Side-chain chemistry of a minibinder against a PadR-family regulator

A phenylalanine, set on a helix about one turn from a pair of tryptophans, lay at the center of the site on the target, a PadR-family DNA-binding transcriptional regulator from Sulfobacillus. The binder was a helical miniprotein of 67 residues. All structures and binding effects described here were inferred by computation, and none was observed in an experiment.

Target sequence: MKKEGLLMPNAMEPGRRYQTGKHLEAFILLFIYQQPMHGGAILKRLQDELPPVWIIDSGGVYRLLRDLENQGAVSSSWITEDQGAPKRFYRITDEGIERLKQWAAELRVRRNSMDLFLTWWEEANKSEE

Starting binder sequence: SRPVTMEDVEEMLKTEEGREEFMRTMALVLVARERGPEAERAVQRELGLTPEDVEVMFKGMYDYMFN

Here is the predicted structure of the unmutated complex.
Amino acid sequence: MKKEGLLMPNAMEPGRRYQTGKHLEAFILLFIYQQPMHGGAILKRLQDELPPVWIIDSGGVYRLLRDLENQGAVSSSWITEDQGAPKRFYRITDEGIERLKQWAAELRVRRNSMDLFLTWWEEANKSEE
Amino acid sequence: SRPVTMEDVEEMLKTEEGREEFMRTMALVLVARERGPEAERAVQRELGLTPEDVEVMFKGMYDYMFN
Repeated sequence: MKKEGLLMPNAMEPGRRYQTGKHLEAFILLFIYQQPMHGGAILKRLQDELPPVWIIDSGGVYRLLRDLENQGAVSSSWITEDQGAPKRFYRITDEGIERLKQWAAELRVRRNSMDLFLTWWEEANKSEE
Repeated sequence: SRPVTMEDVEEMLKTEEGREEFMRTMALVLVARERGPEAERAVQRELGLTPEDVEVMFKGMYDYMFN
């Protein structure tokens, strides 16, 4: 029986997908920074534009949006456009822009760390020749 | 020796030197895992890690990647 929460899938399992976490916050802030958006549009854009192996859970996305608002990184209001039902509309704040800059710096560090992993993995595999 | 904790992994990942050591260790374990369970156990012993330590380190790598 497989344990819940293990990260590293069996490499022999094609189609394996990965549960996303708090790093998704960086993409949410980036999208709202580009223009204000309602929650459904944010979710759709995440699902359409991020790697298909990432599981983009709607409950997780809305929890991240709520957490960002509680932390002052975004603000929201209910807006009724034309005759439709009201939608919660999100805008980035100055604190949110600073948070996004911190994410960009952090993601660069993570990328460099993953590059090191791949370099050493490739070196270890060459010793099999 | 004492078990590796998530706090140990988090602390290790705070510095450039710790990130380098952590990623090298993970690469060695994962390459050995591809070769089979005997190879993985041998590498784990050489690194002084129990199977439980390796589980914690995998969870720490996931957390680092996605949180």

That phenylalanine, the target's Phe117, was surrounded by Met23, Met26, Ala27 and Leu30 from the binder's second helix and Met61 from its fourth. The second helix followed the target from Val109 to Asn125. The binder's C-terminal end met the target's Arg110 and Met114 and the stretch from Tyr18 to His23. Each variant was made from, and compared with, the best design so far, called the reference, and its mutations were carried forward only if it became the new reference.

M65T was predicted to weaken binding. Met65, in the binder's fourth helix, had rested against the target's Met114 while its backbone hydrogen-bonded to Arg110. With threonine, the binder could not be placed reliably. A short, β-branched side chain may have reached Met114 poorly, and threonine is also less at home in a helix.

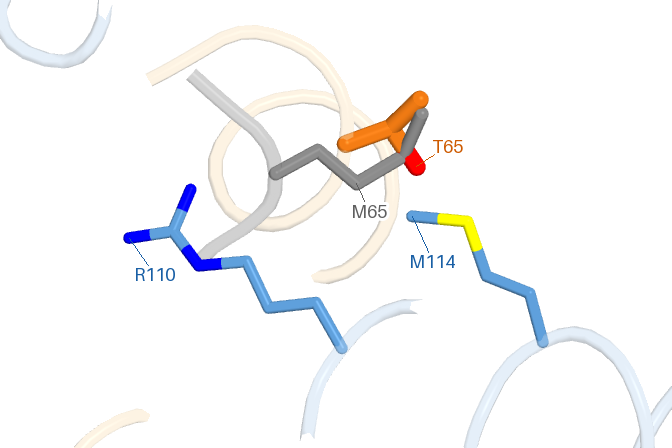
M65T near target residues Arg110 and Met114, with the old side chain in gray, the new one in orange and the target's residues in blue. Here and below, any dashes link polar atoms that lie close in one sampled model; only those that persist from model to model count as bonds in the text.

With E20R, predicted affinity increased, and the variant became the reference. Glu20, in the binder's second helix, had touched the target's Leu116, and arginine kept that contact while extending to Trp120. A long, positively charged side chain probably suited this hydrophobic and aromatic surface better than a carboxylate did.

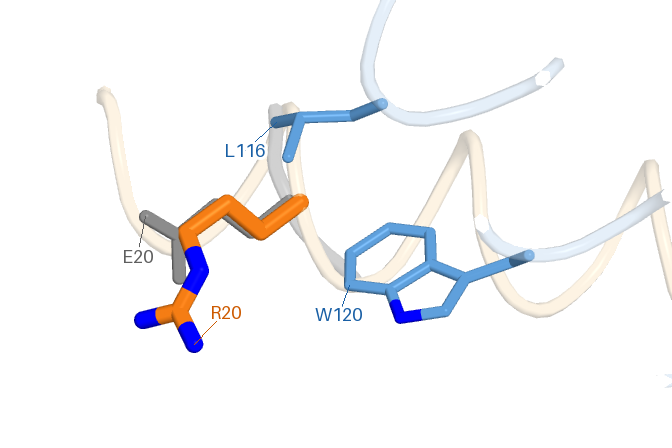
E20R beside the target's Leu116 and Trp120.

N67Q sharply decreased predicted affinity. The binder's terminal Asn67 had formed a hydrogen bond to the backbone of the target's Lys22, whereas the variant gave no dependable model of the complex. Glutamine carries the same amide one methylene farther out, which may have spoiled the geometry of that bond.

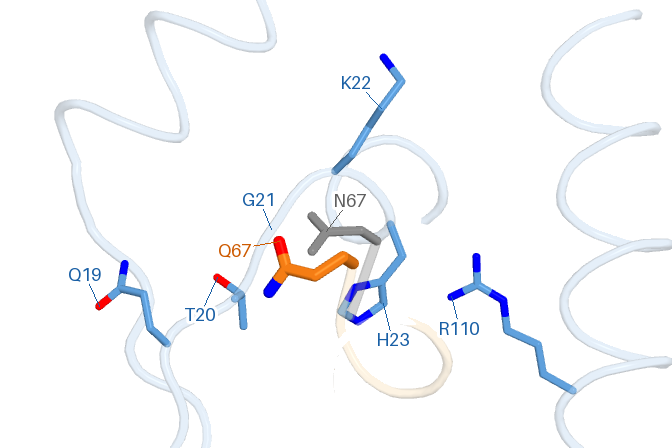
N67Q with the target's Gly21, Lys22, His23 and Arg110.

V31D was predicted to weaken binding greatly. Val31, in the binder's second helix, had nestled against the target's Trp121, Ala124 and Asn125. The variant's position on the target was uncertain, but a likely cost was stripping water from a short, charged side chain next to an indole ring and a methyl group.

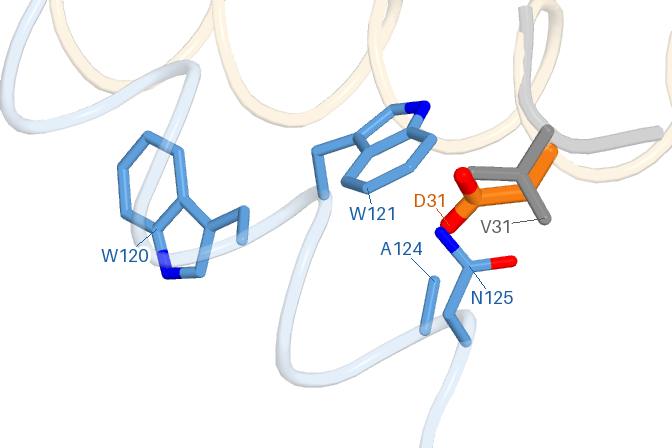
V31D laid onto the earlier design's pose, near the target's Trp121, Ala124 and Asn125.

Y64H brought a large decrease in predicted affinity. In the binder's fourth helix, Tyr64 had lain against the target's Arg110 and Met114, with hydrogen bonds to Ser113 and, from its backbone, to Arg110. No trustworthy arrangement emerged for histidine, whose smaller, more polar ring perhaps covered this patch inadequately.

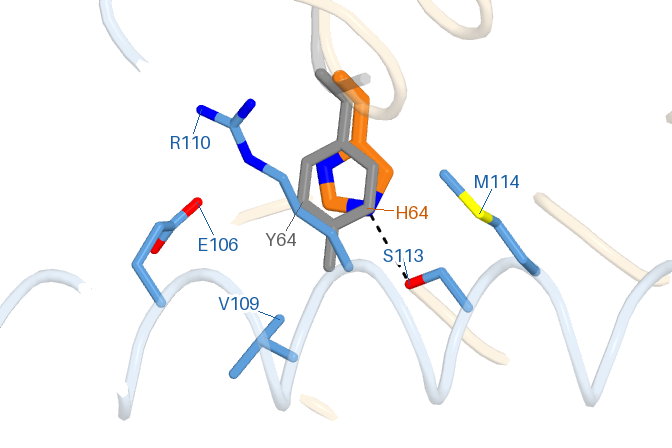
Y64H among the target's Arg110, Ser113 and Met114.

For F66L, predicted binding was much weaker. The binder's Phe66 had fitted against Tyr18, His23 and Trp54 of the target, while its backbone hydrogen-bonded to the segment from Gly21 to His23. Leucine left the binding mode unresolved, suggesting that hydrophobicity could not substitute for a broad, flat ring among these aromatic neighbors.

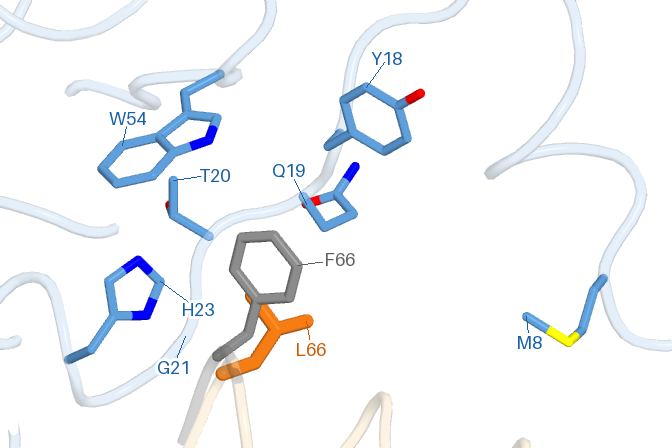
F66L with the target's Tyr18, His23 and Trp54.

F66A was predicted to weaken binding severely. Alanine reduced the side chain facing the target's Tyr18, His23 and Trp54 to a methyl group, and the complex could not be modelled with confidence. Alanine can make the same backbone hydrogen bonds as phenylalanine, so the ring was presumably needed to seat this end of the binder.

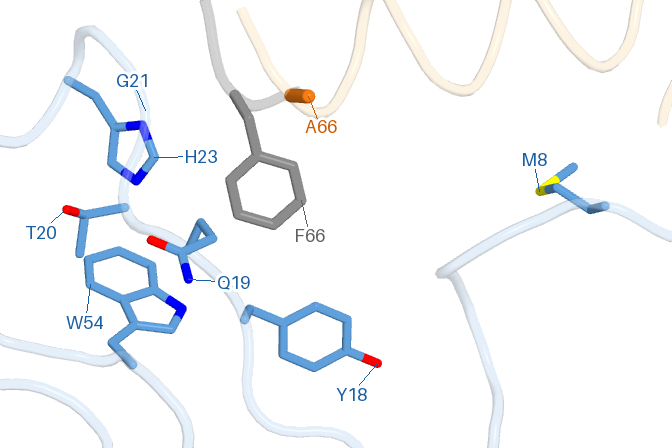
F66A with the target's Tyr18, Gly21, His23 and Trp54.

Predicted affinity decreased steeply with R24L+F58I. The binder's Arg24 had leaned on the target's Trp120, while Phe58, in the fourth helix, had no persistent partner in the reference. The variant could not be positioned reliably. Losing an arginine beside an indole ring could have hurt, as could adding a β-branched residue to a helix, but the two effects could not be separated.

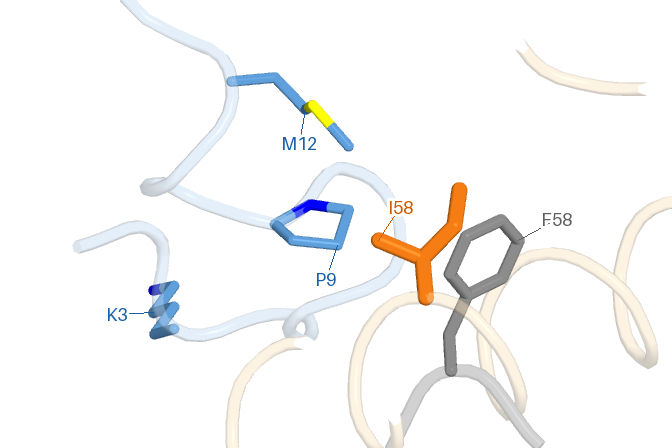
F58I near the target's Lys3, Pro9 and Met12.

Y64F was predicted to strengthen binding and was carried forward. Removing the hydroxyl cost the hydrogen bond to the target's Ser113, but the ring now packed against that serine as well as Arg110 and Met114, and the backbone bond to Arg110 survived. Together with the histidine result, this suggested that a nonpolar ring mattered more here than a side-chain hydrogen bond.

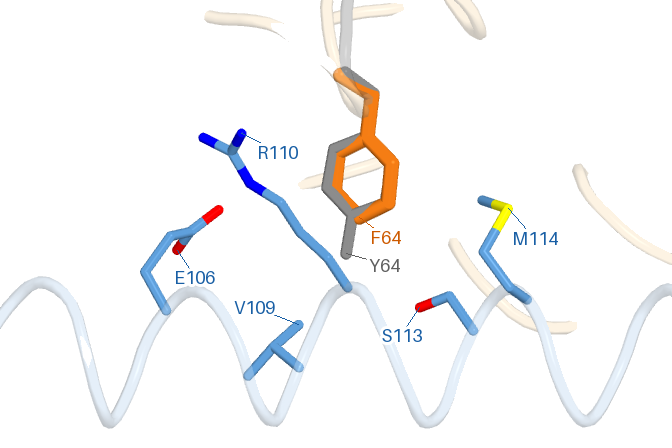
Y64F among the target's Arg110, Ser113 and Met114.

V31H increased predicted affinity, giving a new reference. Histidine retained valine's contacts with the target's Trp121, Ala124 and Asn125, reached Glu128, and hydrogen-bonded to both the side chain and the backbone of Asn125. Unlike aspartate, it offered polar atoms on a largely neutral ring, which plausibly matched a surface that was part aromatic and part polar.

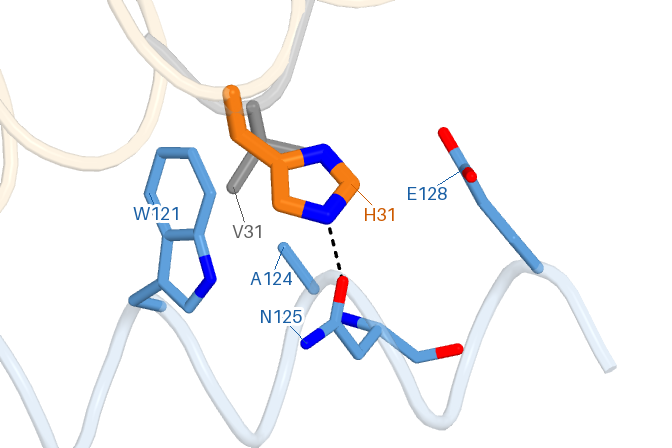
V31H beside the target's Trp121, Ala124, Asn125 and Glu128.

R35M was predicted to weaken binding substantially. In the reference, Arg35 of the binder's second helix formed a salt bridge with the target's Glu128. Uncharged methionine found no lasting contact, and the binder's His31 lost its contact with Glu128 and its bond to the Asn125 backbone. New packing between the binder's Leu30 and the target's Trp121 apparently could not make up for the missing charge pair.

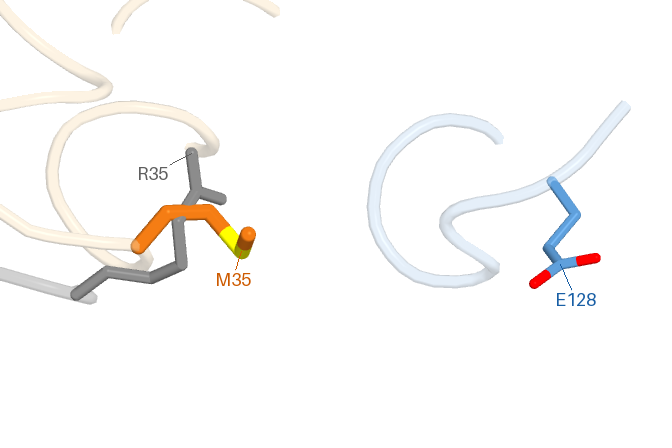
R35M opposite the target's Glu128.

When N67Q was made in the current reference, predicted affinity decreased. This time the complex could be modelled, and glutamine only grazed the target's Gly21, Lys22, His23, Trp103 and Arg110. Asparagine's hydrogen bond to the Lys22 backbone was gone, supporting the idea that the shorter amide had the more suitable reach.

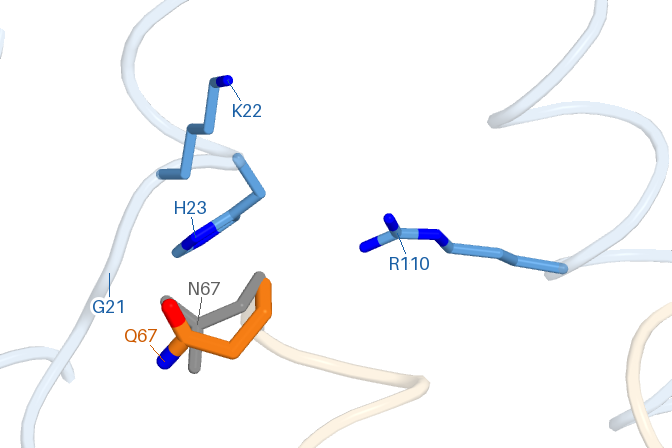
N67Q near the target's Gly21, Lys22, His23 and Arg110.

R19I led to much lower predicted affinity. Arg19, in the binder's second helix, had lain against the target's Val109, whereas isoleucine touched Ser113 instead. The binder's Arg20 also lost contact with the target's Leu116, and His31 lost its bond to the Asn125 backbone. The shorter, branched side chain may therefore have altered how the whole helix sat.

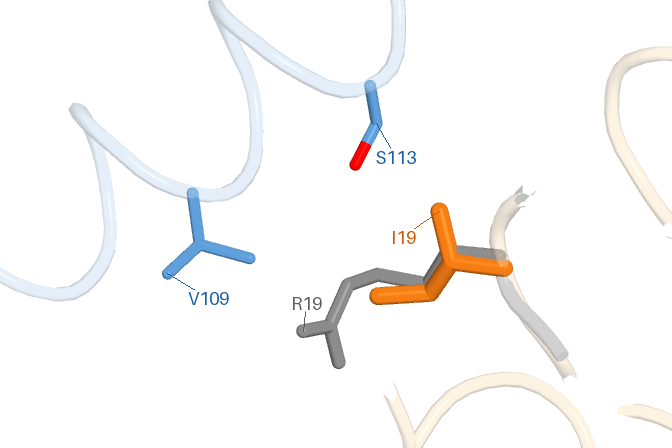
R19I with the target's Val109 and Ser113.

F58L+K59D was predicted to strengthen binding, and both mutations entered the reference. In the binder's fourth helix, neither Phe58 nor Leu58 engaged the target consistently. Lys59 had only brushed the target's Gly5, and Asp59 had no regular partner. Elsewhere, the binder's Arg20 and Met23 lost contact with the target's Trp120. The contacts did not explain the gain, and neither mutation could be credited alone.

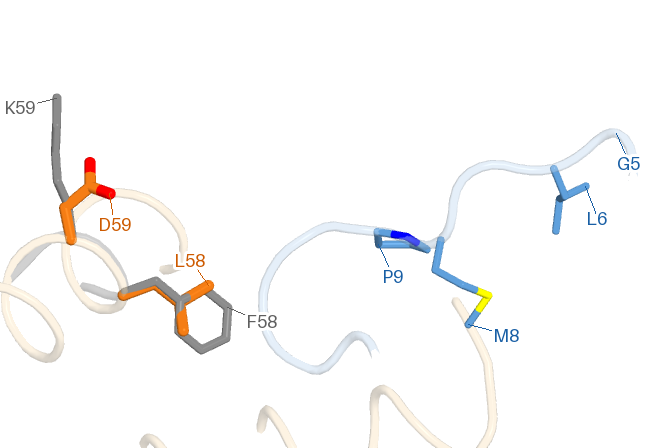
F58L+K59D near the target's Gly5, Leu6, Met8 and Pro9.

With M23L, predicted affinity decreased. The binder's Met23 had occupied the center of the interface, against the target's Ser113, Met114 and Phe117. Leucine kept Ser113 and Phe117 but exchanged Met114 for Trp120, which the binder's Arg20 also touched again. Methionine's flexible, unbranched reach toward Met114 seemed to be worth more than extra contact with the tryptophan.

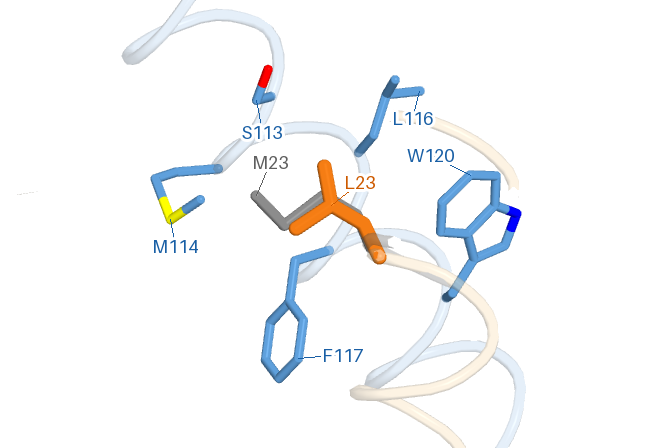
M23L among the target's Ser113, Met114, Phe117 and Trp120.

M65L left predicted affinity about the same, so the reference kept methionine. Leucine preserved the packing against the target's Met114 and the backbone bond to Arg110, although the binder's Phe64 lost its own contact with Met114. Compared with threonine, leucine is larger, nonpolar and favorable in helices, which probably explained why it was tolerated.

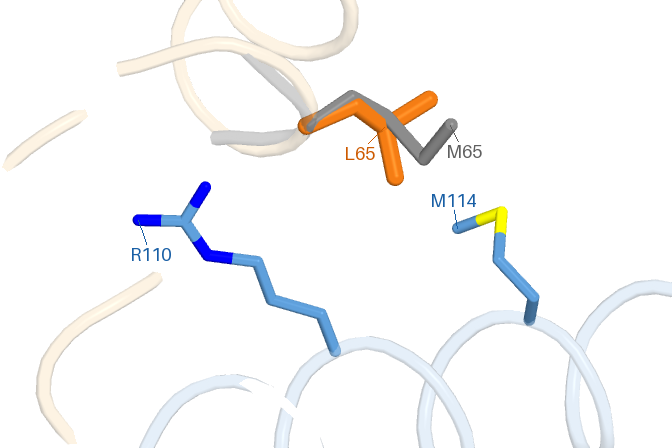
M65L beside the target's Arg110 and Met114.

R20K made no appreciable difference to predicted binding and was not carried forward. Lysine rested on the target's Leu116 just as arginine had. Both present a run of methylene groups ending in a positive charge, so the guanidinium group itself appeared dispensable.

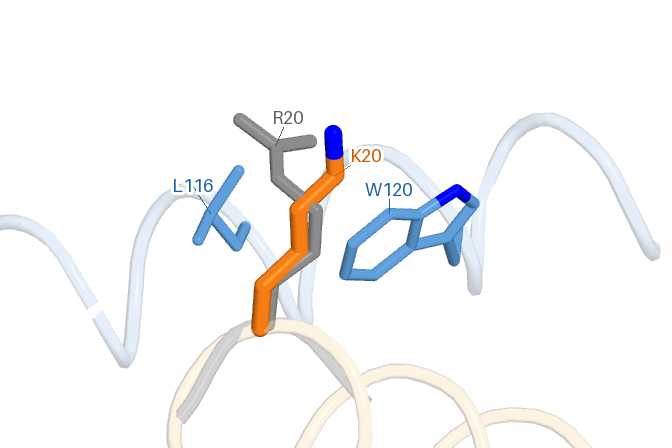
R20K beside the target's Leu116 and Trp120.

R19E+F66Y was predicted to weaken binding greatly. The first mutation reversed the charge of the binder residue lying on the target's Val109, and the second added a hydroxyl to the ring held by the target's Tyr18, His23 and Trp54. No convincing bound structure resulted. Either the shorter, acidic side chain or a crowded hydroxyl could have been responsible, since neither was tested alone.

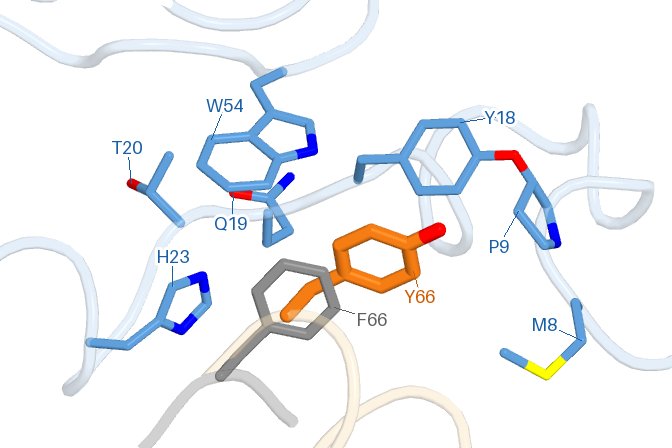
F66Y with the target's Tyr18, His23 and Trp54.

M65R caused a large drop in predicted affinity. The binder's Met65 had covered the target's Met114 and bonded through its backbone to Arg110, but with arginine the binder's placement became uncertain. A positive charge on a nonpolar patch, close to another arginine, was probably unfavorable, in keeping with the tolerance for leucine here.

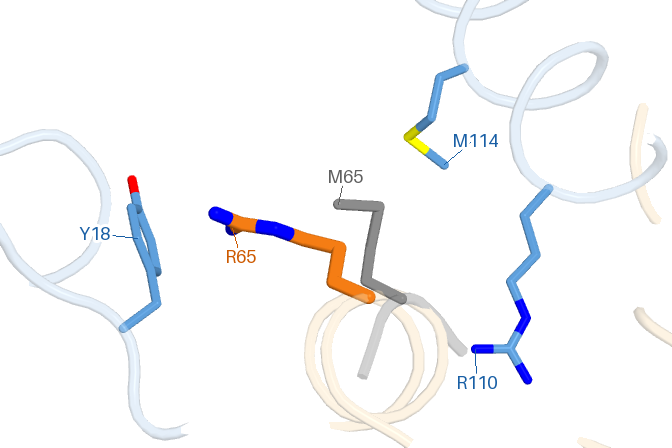
M65R laid onto the earlier design's pose, near the target's Tyr18, Arg110 and Met114.

The best design overall carried E20R+V31H+F58L+K59D+Y64F. It was predicted to bind far more strongly than the starting design, and its interface was modelled with confidence.

Final binder sequence: SRPVTMEDVEEMLKTEEGRREFMRTMALVLHARERGPEAERAVQRELGLTPEDVEVMLDGMYDFMFN

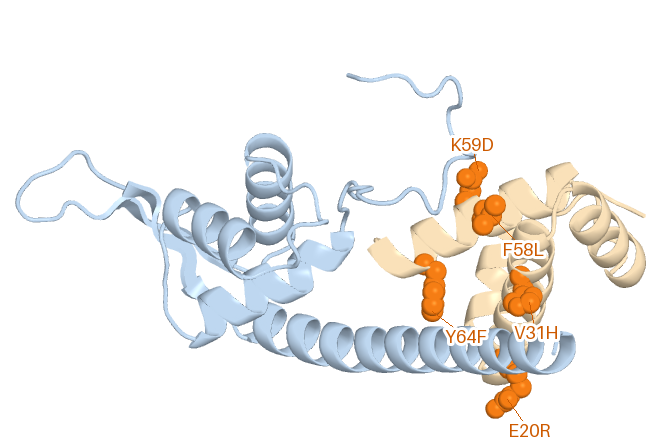
The whole final complex, with the target in pale blue, the binder in pale orange and the side chains that differ from the start as orange spheres.

Taken together, the predictions favored a binder with a nonpolar center, in which Met23, Met26, Ala27, Leu30 and Met61 enclosed the target's Phe117, with methionine preferred over leucine at position 23. Along the binder's second helix, they favored long, basic side chains: Arg19 against the target's Val109, arginine or lysine at position 20 against Leu116, and Arg35 paired with Glu128. The binder's Arg24 remained on the target's Trp120, although its contribution was never isolated. At binder position 31, histidine did best, combining packing on the target's Trp121 with hydrogen bonding to Asn125.

At the binder's C-terminal end, the predictions favored Phe64 over the target's Arg110, Ser113 and Met114, methionine or leucine at position 65 against Met114, Phe66 among Tyr18, His23 and Trp54, and Asn67 within reach of the Lys22 backbone. The binder's Leu58 and Asp59 were favored as a pair, for no evident interface reason. The changes to avoid in the binder were isoleucine at 19, aspartate at 31, loss of the positive charge at 35, histidine at 64, threonine or arginine at 65, loss of the ring at 66 and a longer amide at 67.